# Reshaping a nanobody against a molybdopterin converting factor subunit

Our target was subunit 1 of molybdopterin converting factor from Halobacteriovorax, or possibly one domain of it. The site was a largely hydrophobic patch of strands and loops, with charged residues around it. Every structure and binding effect here was inferred by computation, not observed.

The target sequence: MKNISIHYFAILREKRGESSESLQTECQTYRDLFIELDKSYSFDLPISIIQVAVNDEYSLMEREIVDGDKVVFIPPVAGG

The starting binder, a 112-residue nanobody: EVQLVESGGGLVQAGGSLRLSCVASGIVDGLNNMAWYRQPPGNERDWVATILDDSLIYADSVKGRFTVSRDNAKNTLYLQMNSLEPEDTATYYCWDYDRLIWGQGTLVTVSS

Backbone model:
């Protein structure tokens, strides 16, 4: 069981209803975590267009979750 | 209506520095959740850096060379670019995640 902090913004914040949260998880990777959160909050975005940053570093979704991680899921920008 | 206006671009030699500004024109309550993107000539717009409240996240290609900061009293977002390389040549844009708007862009050309 790992304790992490998640920060949401843009469409993800709107769908979640919060700007941030502390979360306990048994997920091994950030890919699995995003899939689980999507089930709960219906982000409805393909995971292939979502970037992740962990501890202020750009990371791959396959990165393993470590206790105490600070994570941000970065959605795509709108066209314009 | 809020508009974002970038400035500070120009021609600079490799190894040089520039500071870009992104100023909100209009009445805003801070530029809290912002990003810098860049579009190299003939290419797609690439992510450069994101600032979310106090968190700063950089693309690997610019980490250690570029620094984002903001001054909410002036409604201004900054990008300090050091150790510039020809590959940094692009039109640089700011993006506001809360207002869903782009700036107009400022051209940076880095000569070898």
């Amino acid at each position: 069981m790992k304790n992490i902090s998640i920060h949401y913004f843009a469409i993800l914040r709107e769908k979640r209803g919060e700007s941030s949260e502390s979360l306990q998880t048994e997920c091994q990777t950030y890919r699995d975590l995003f899939i689980e959160l999507d089930k709960s909050y219906s982000f409805d975005l393909p995971i292939s267009i979502i970037q992740v940053a962990v501890n202020d570093e750009y990371s791959l979704m396959e990165r393993e979750i470590v206790d105490g991680d600070k994570v941000v899921f970065i959605p795509p920008v709108a066209g314009g | 209506e809020v508009q974002l206006v970038e400035s500070g671009g120009g021609l600079v030699q490799a190894g040089g520095s520039l500071r870009l500004s992104c100023v909100a024109s209009g009445i805003v309550d801070g530029l809290n959740n912002m990003a810098w993107y860049r579009q190299p000539p003939g290419n797609e717009r690439d992510w450069v850096a994101t600032i979310l409240d106090d968190s700063l996240i950089y693309a690997d290609s610019v980490k250690g060379r570029f620094t984002v900061s903001r001054d909410n009293a002036k409604n201004t977002l900054y990008l300090q670019m050091n150790s510039l390389e020809p590959e940094d040549t692009a039109t640089y844009y700011c993006w506001d995640y809360d207002r869903l708007i782009w700036g107009q862009g400022t051209l940076v050309t880095v000569s070898s």

I'll number each chain sequentially, without an antibody scheme, and residues belong to the binder unless I call them the target's. A script chose the changes, making each mutant from the best design so far, the template.

## W to M at position 95, Y to M at position 97

We began in CDR3, where W95 lay against target V77 and A78, and Y97 against target F9 and A10. With both changes applied, predicted binding went down. No reliable pose emerged, perhaps because flexible methionines replaced broad, rigid rings poorly.

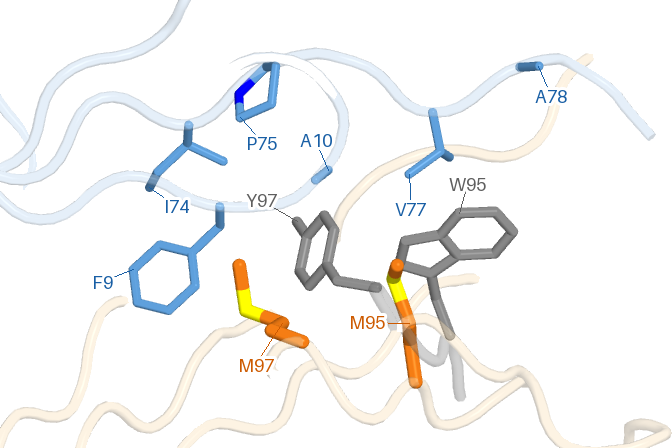
W to M at position 95 and Y to M at position 97 near target F9, A10, V77 and A78, with old side chains gray, new ones orange and target residues blue. Dashes in these pictures mark polar contacts in a single prediction; the text counts only contacts that most of the models share.

## L to Y at position 52, L to D at position 56

In CDR2, L52 rested on target F9 and V72, while L56 grazed target D56. The computed verdict was greatly improved binding, and this became the template.

Y52 kept both contacts and added target H7, I57 reached target I74, and position 56 stayed marginal. A larger ring plausibly covered the patch better, though the two changes weren't separated.

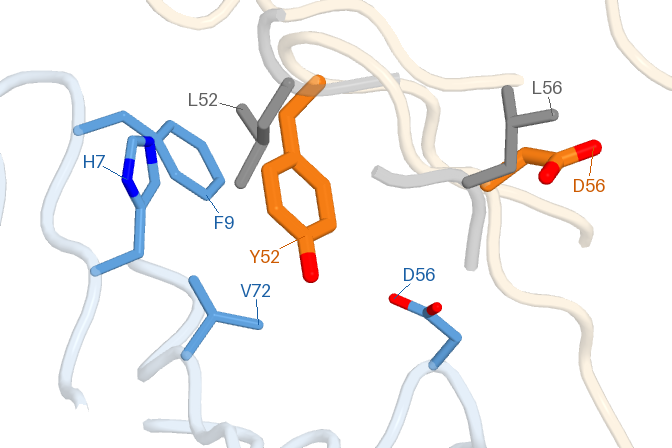
L to Y at position 52 and L to D at position 56, with target H7, F9, D56 and V72.

## Y to Q at position 97, D to E at position 98

Y97 now sat against target F9, I74 and P75, and D98 formed a salt bridge with target R13. Together, these changes sharply decreased predicted affinity. The model found no convincing pose. Glutamine probably suited the nonpolar surface poorly, and glutamate kept the charge but altered its reach.

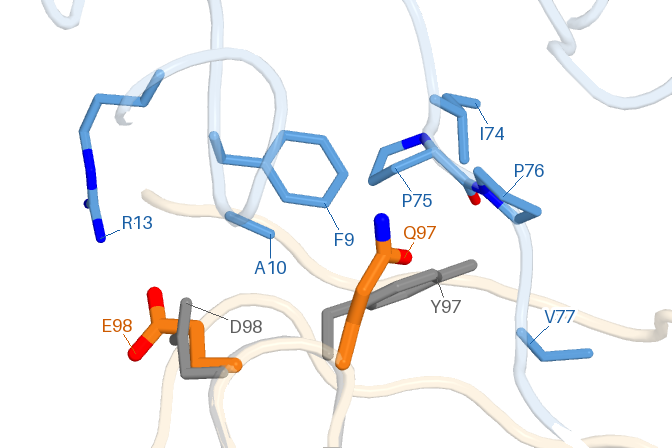
Y to Q at position 97 and D to E at position 98, overlaid on the template's pose near target F9, R13 and I74.

## Y to L at position 52, D to N at position 98

Y52 covered target H7, F9 and V72, and D98 paired with target R13. If I had to sum up the prediction, it was much worse. Placement became uncertain, possibly because a ring and a charge disappeared together.

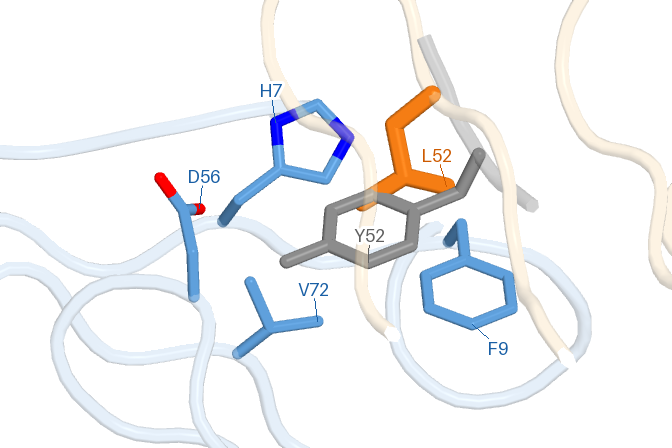
Y to L at position 52, with target H7, F9 and V72.

## Y to M at position 52, Y to F at position 97

Both tyrosines touched target F9, one from CDR2 and one from CDR3. This mutant was classed as strongly destabilizing for predicted binding. Without a trustworthy pose, I couldn't tell whether the lost ring or the lost hydroxyl at 97 mattered more.

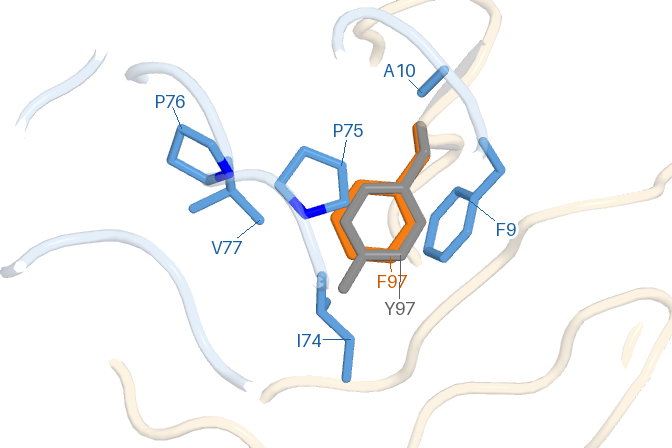
Y to F at position 97, overlaid on the template's pose near target F9, I74 and P75.

## Y to S at position 52, S to R at position 55

Y52 spanned target H7, F9 and V72, whereas S55 only brushed target D56 and K70. For this mutant, expected binding was far weaker than the template's. No dependable pose appeared. Serine likely left the patch uncovered, and arginine may have been unwelcome near the target's lysine.

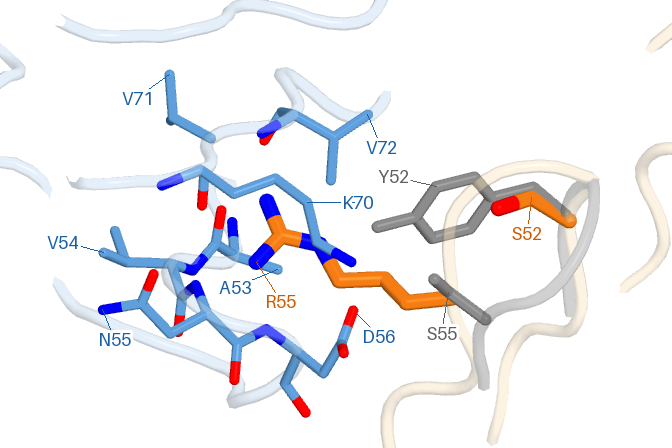
Y to S at position 52 and S to R at position 55, overlaid on the template's pose near target D56, K70 and V72.

## D to L at position 56, Y to T at position 97

D56 hardly met the target, while Y97 leaned on target F9, I74 and P75. With these changes, predicted binding fell steeply. The pose was unresolved, and I suspected threonine was too short to replace the ring.

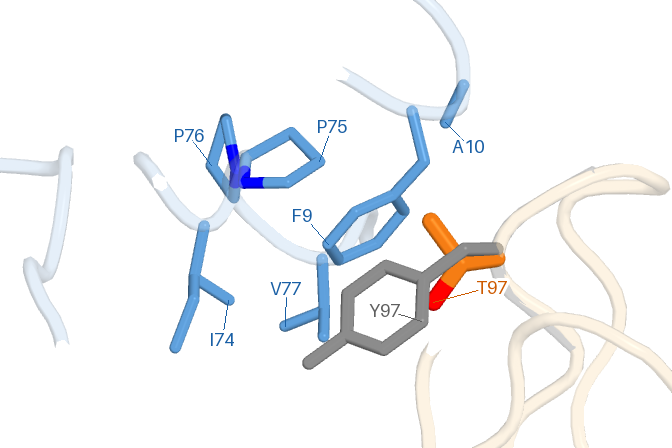
Y to T at position 97, overlaid on the template's pose near target F9, I74 and P75.

## D to A at position 53, D to G at position 98

D53, in CDR2, hydrogen-bonded to target H7, and D98 bridged to target R13. The modelled verdict was that binding worsened greatly. No credible pose remained. Neither replacement could supply those polar interactions, and glycine may also have loosened CDR3.

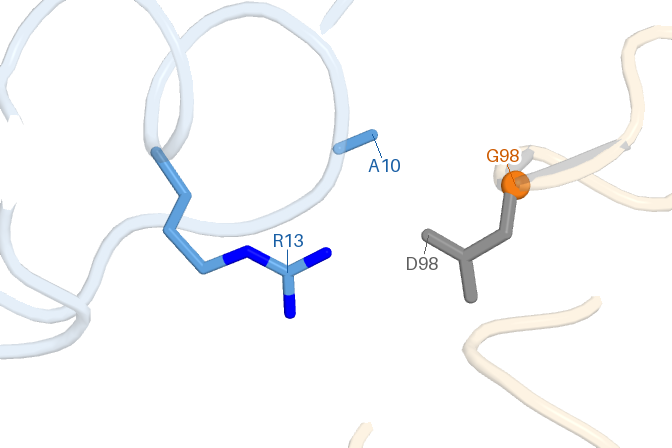
D to G at position 98, overlaid on the template's pose near target A10 and R13.

## N to I at position 33, I to L at position 57

N33, in CDR1, touched target F9, and I57 nestled against target A53, D56 and I74. The pair markedly reduced predicted affinity. The binder couldn't be placed confidently, which suggested that side-chain shape mattered as well as hydrophobicity.

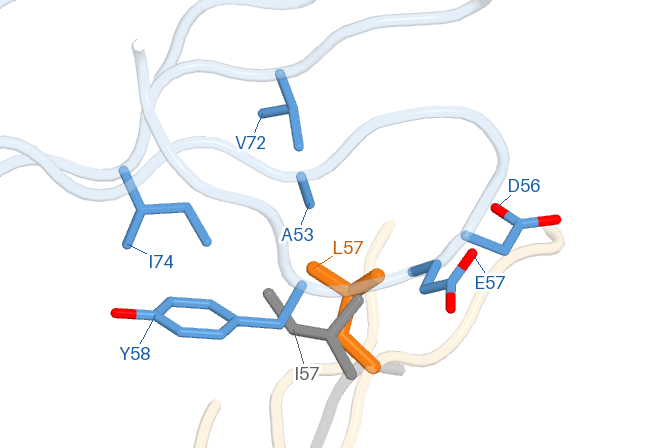
I to L at position 57, with target A53, D56 and I74.

## D to G at position 53, Y to F at position 97

D53 held its hydrogen bond to target H7, and Y97 its contacts with target F9, I74 and P75. In a word, the prediction was worse.

F97 kept those contacts and added target V77, but G53 made no consistent contact. The missing hydrogen bond was a plausible cause, although phenylalanine may have contributed.

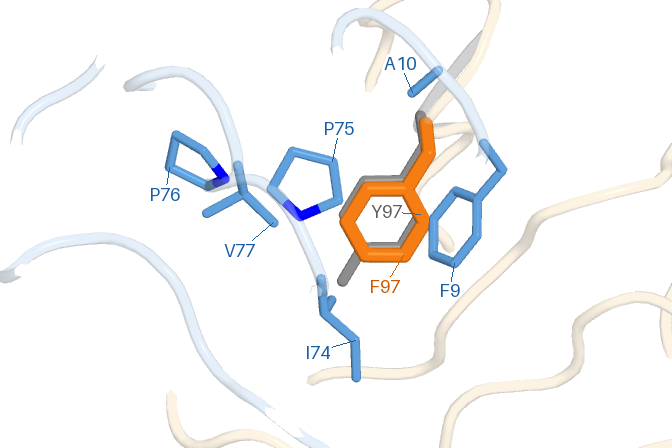
Y to F at position 97, with target F9, I74, P75 and V77.

## N to S at position 33, L to E at position 100

N33 lay against target F9, while L100, in CDR3, had no regular partner on the target. This mutant counted as stabilizing for predicted binding and became the template.

S33 still touched target F9, E100 stayed clear of the interface, and framework K63 lost its salt bridge to target E57. The contacts didn't explain the gain.

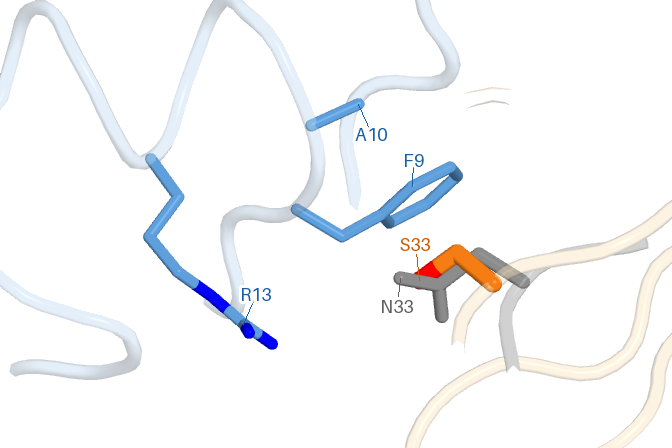
N to S at position 33, with target F9, A10 and R13.

## I to E at position 57, Y to N at position 97

I57 met target A53, D56 and I74, and Y97 met target F9, I74 and P75. Here we expected much weaker binding than the template's.

The pose shifted. N97 hydrogen-bonded to the backbone of target Y8 and A10, but Y37 and W95 left target V77. E57 brought its negative charge close to target D56. Repulsion and lost packing probably outweighed the new bonds.

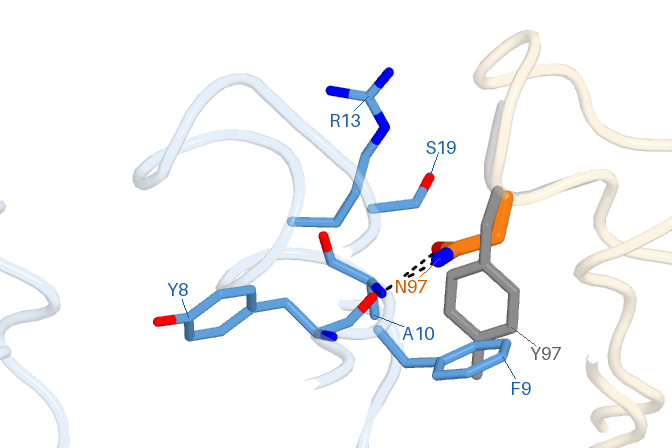
Y to N at position 97 near target Y8, F9, A10 and R13, with the template overlaid on the new pose.

## N to Q at position 32, D to L at position 56

N32, in CDR1, skimmed target R13, and D56 skimmed target D56. Once both were changed, predicted binding went up, and this became the template.

Q32 made no lasting contact and L56 remained peripheral, but I57 gained target Y58 and K63 recovered its bridge to target E57. Removing an acid near a target acid may have helped. With leucine restored, Y52 also looked the likelier source of the earlier large gain.

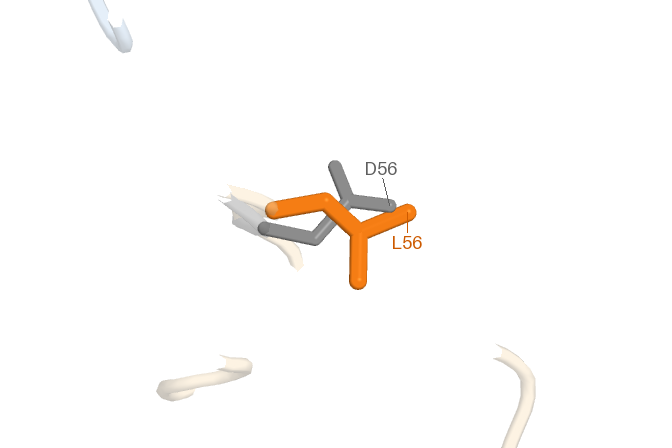
D to L at position 56, with no target residue close enough to draw.

## Y to L at position 52, Y to K at position 97

Y52 now contacted target F9 and V72, and Y97 still covered target F9, I74 and P75. The computed verdict was much poorer binding. No clear pose formed, plausibly because both rings were gone and a charge faced the nonpolar patch.

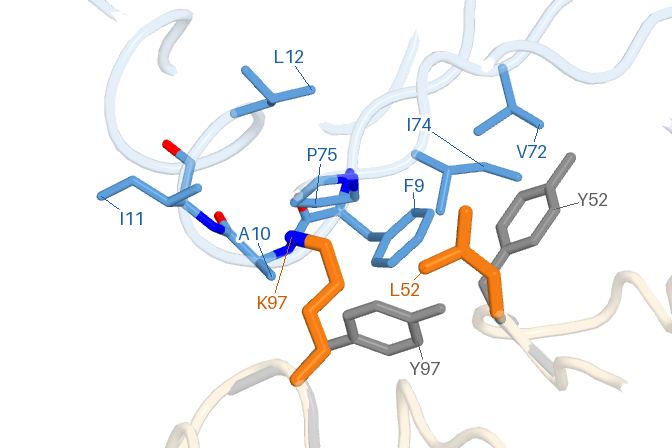
Y to L at position 52 and Y to K at position 97, overlaid on the template's pose near target F9, V72 and I74.

## T to Q at position 50, I to L at position 57

In CDR2, T50 just reached target F9, and I57 lay against target A53, D56 and Y58. These changes lowered predicted affinity substantially.

Q50 only grazed target F9 and I74. L57 lost target Y58, and S55 lost a hydrogen bond to target K70, although D53 gained one to target H7. CDR2 apparently fitted less well, with neither change isolated.

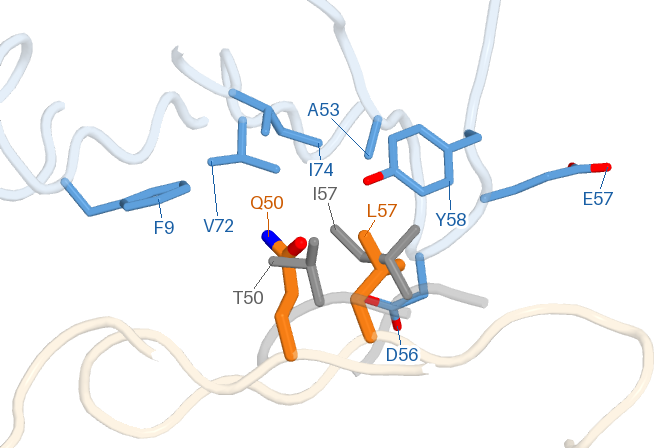
T to Q at position 50 and I to L at position 57, with target F9, A53, D56 and Y58.

## S to I at position 55, Y to W at position 97

S55 hydrogen-bonded to target K70, and Y97 rested on target F9, I74 and P75. Summed up briefly, the prediction was far worse.

W97 added target A10 and V77, while I55 exchanged the hydrogen bond for contact with target H7. But S33 left target F9, Y52 left target V72, and I57 left target D56. The extra bulk may have unseated its neighbours.

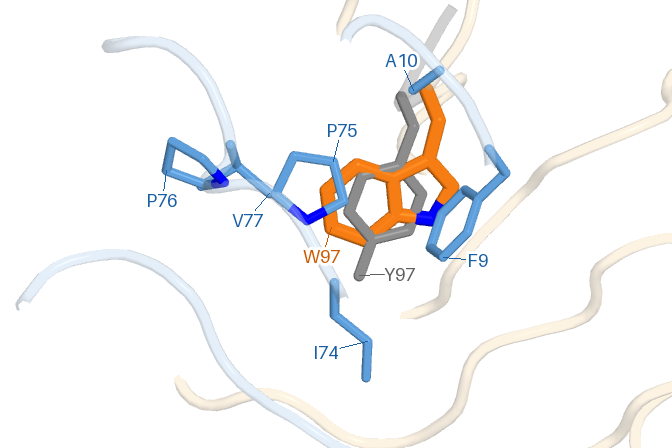
Y to W at position 97, with target F9, A10, I74, P75 and V77.

## Y to W at position 58, Y to N at position 97

Y58, in CDR2, lightly touched target Y58, and Y97 sat on target F9, I74 and P75. This mutant registered as heavily destabilizing for predicted binding.

W58 found no stable contact. N97 again bonded to the target backbone in a shifted pose, while W47 left target Y58, W95 left target V77, and K63's bridge broke. Seeing a shift twice suggested that asparagine drew the binder out of position.

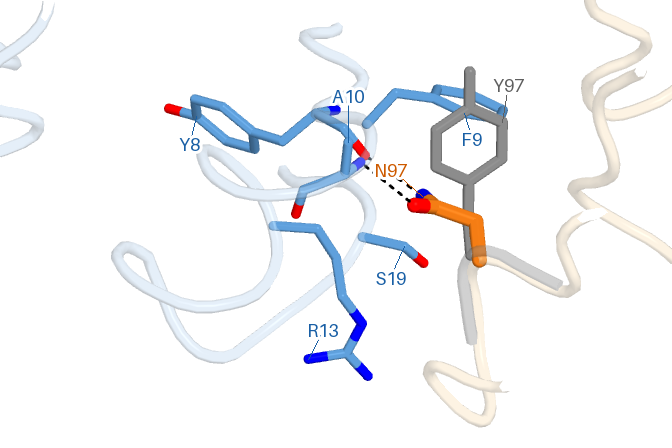
Y to N at position 97 near target Y8, F9, A10 and R13, with the template overlaid on the new pose.

## What the predictions favored

The best design carried N to Q at position 32, N to S at position 33, L to Y at position 52 and L to E at position 100, with position 56 back to leucine. Its predicted binding was far better than the start's, with moderate confidence in the interface.

Its sequence: EVQLVESGGGLVQAGGSLRLSCVASGIVDGLQSMAWYRQPPGNERDWVATIYDDSLIYADSVKGRFTVSRDNAKNTLYLQMNSLEPEDTATYYCWDYDREIWGQGTLVTVSS

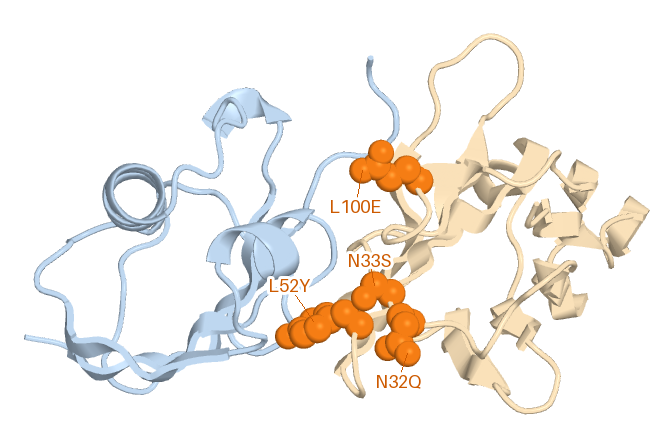
The final complex, with the target pale blue, the binder pale orange and side chains that differ from the start as orange spheres.

Changes came in pairs, so preferences at single positions remained inferences. The predictions favored tyrosines at 52 and 97 against target F9, with small S33 alongside. Aromatic Y37, W95 and W102 covered target V77, while W47 and the branched I57 met target Y58. Around that core, the predictions favored S55 for target K70, a positive K63 for target E57, and aspartates at 53 and 98, although D98 ended up against target A10 instead of bridging to target R13.

They disfavored replacing either tyrosine, even with another ring at 97, and swapping I57 for leucine or glutamate. Acids near target D56 looked best avoided, as did new contacts won at the expense of the existing hydrophobic fit.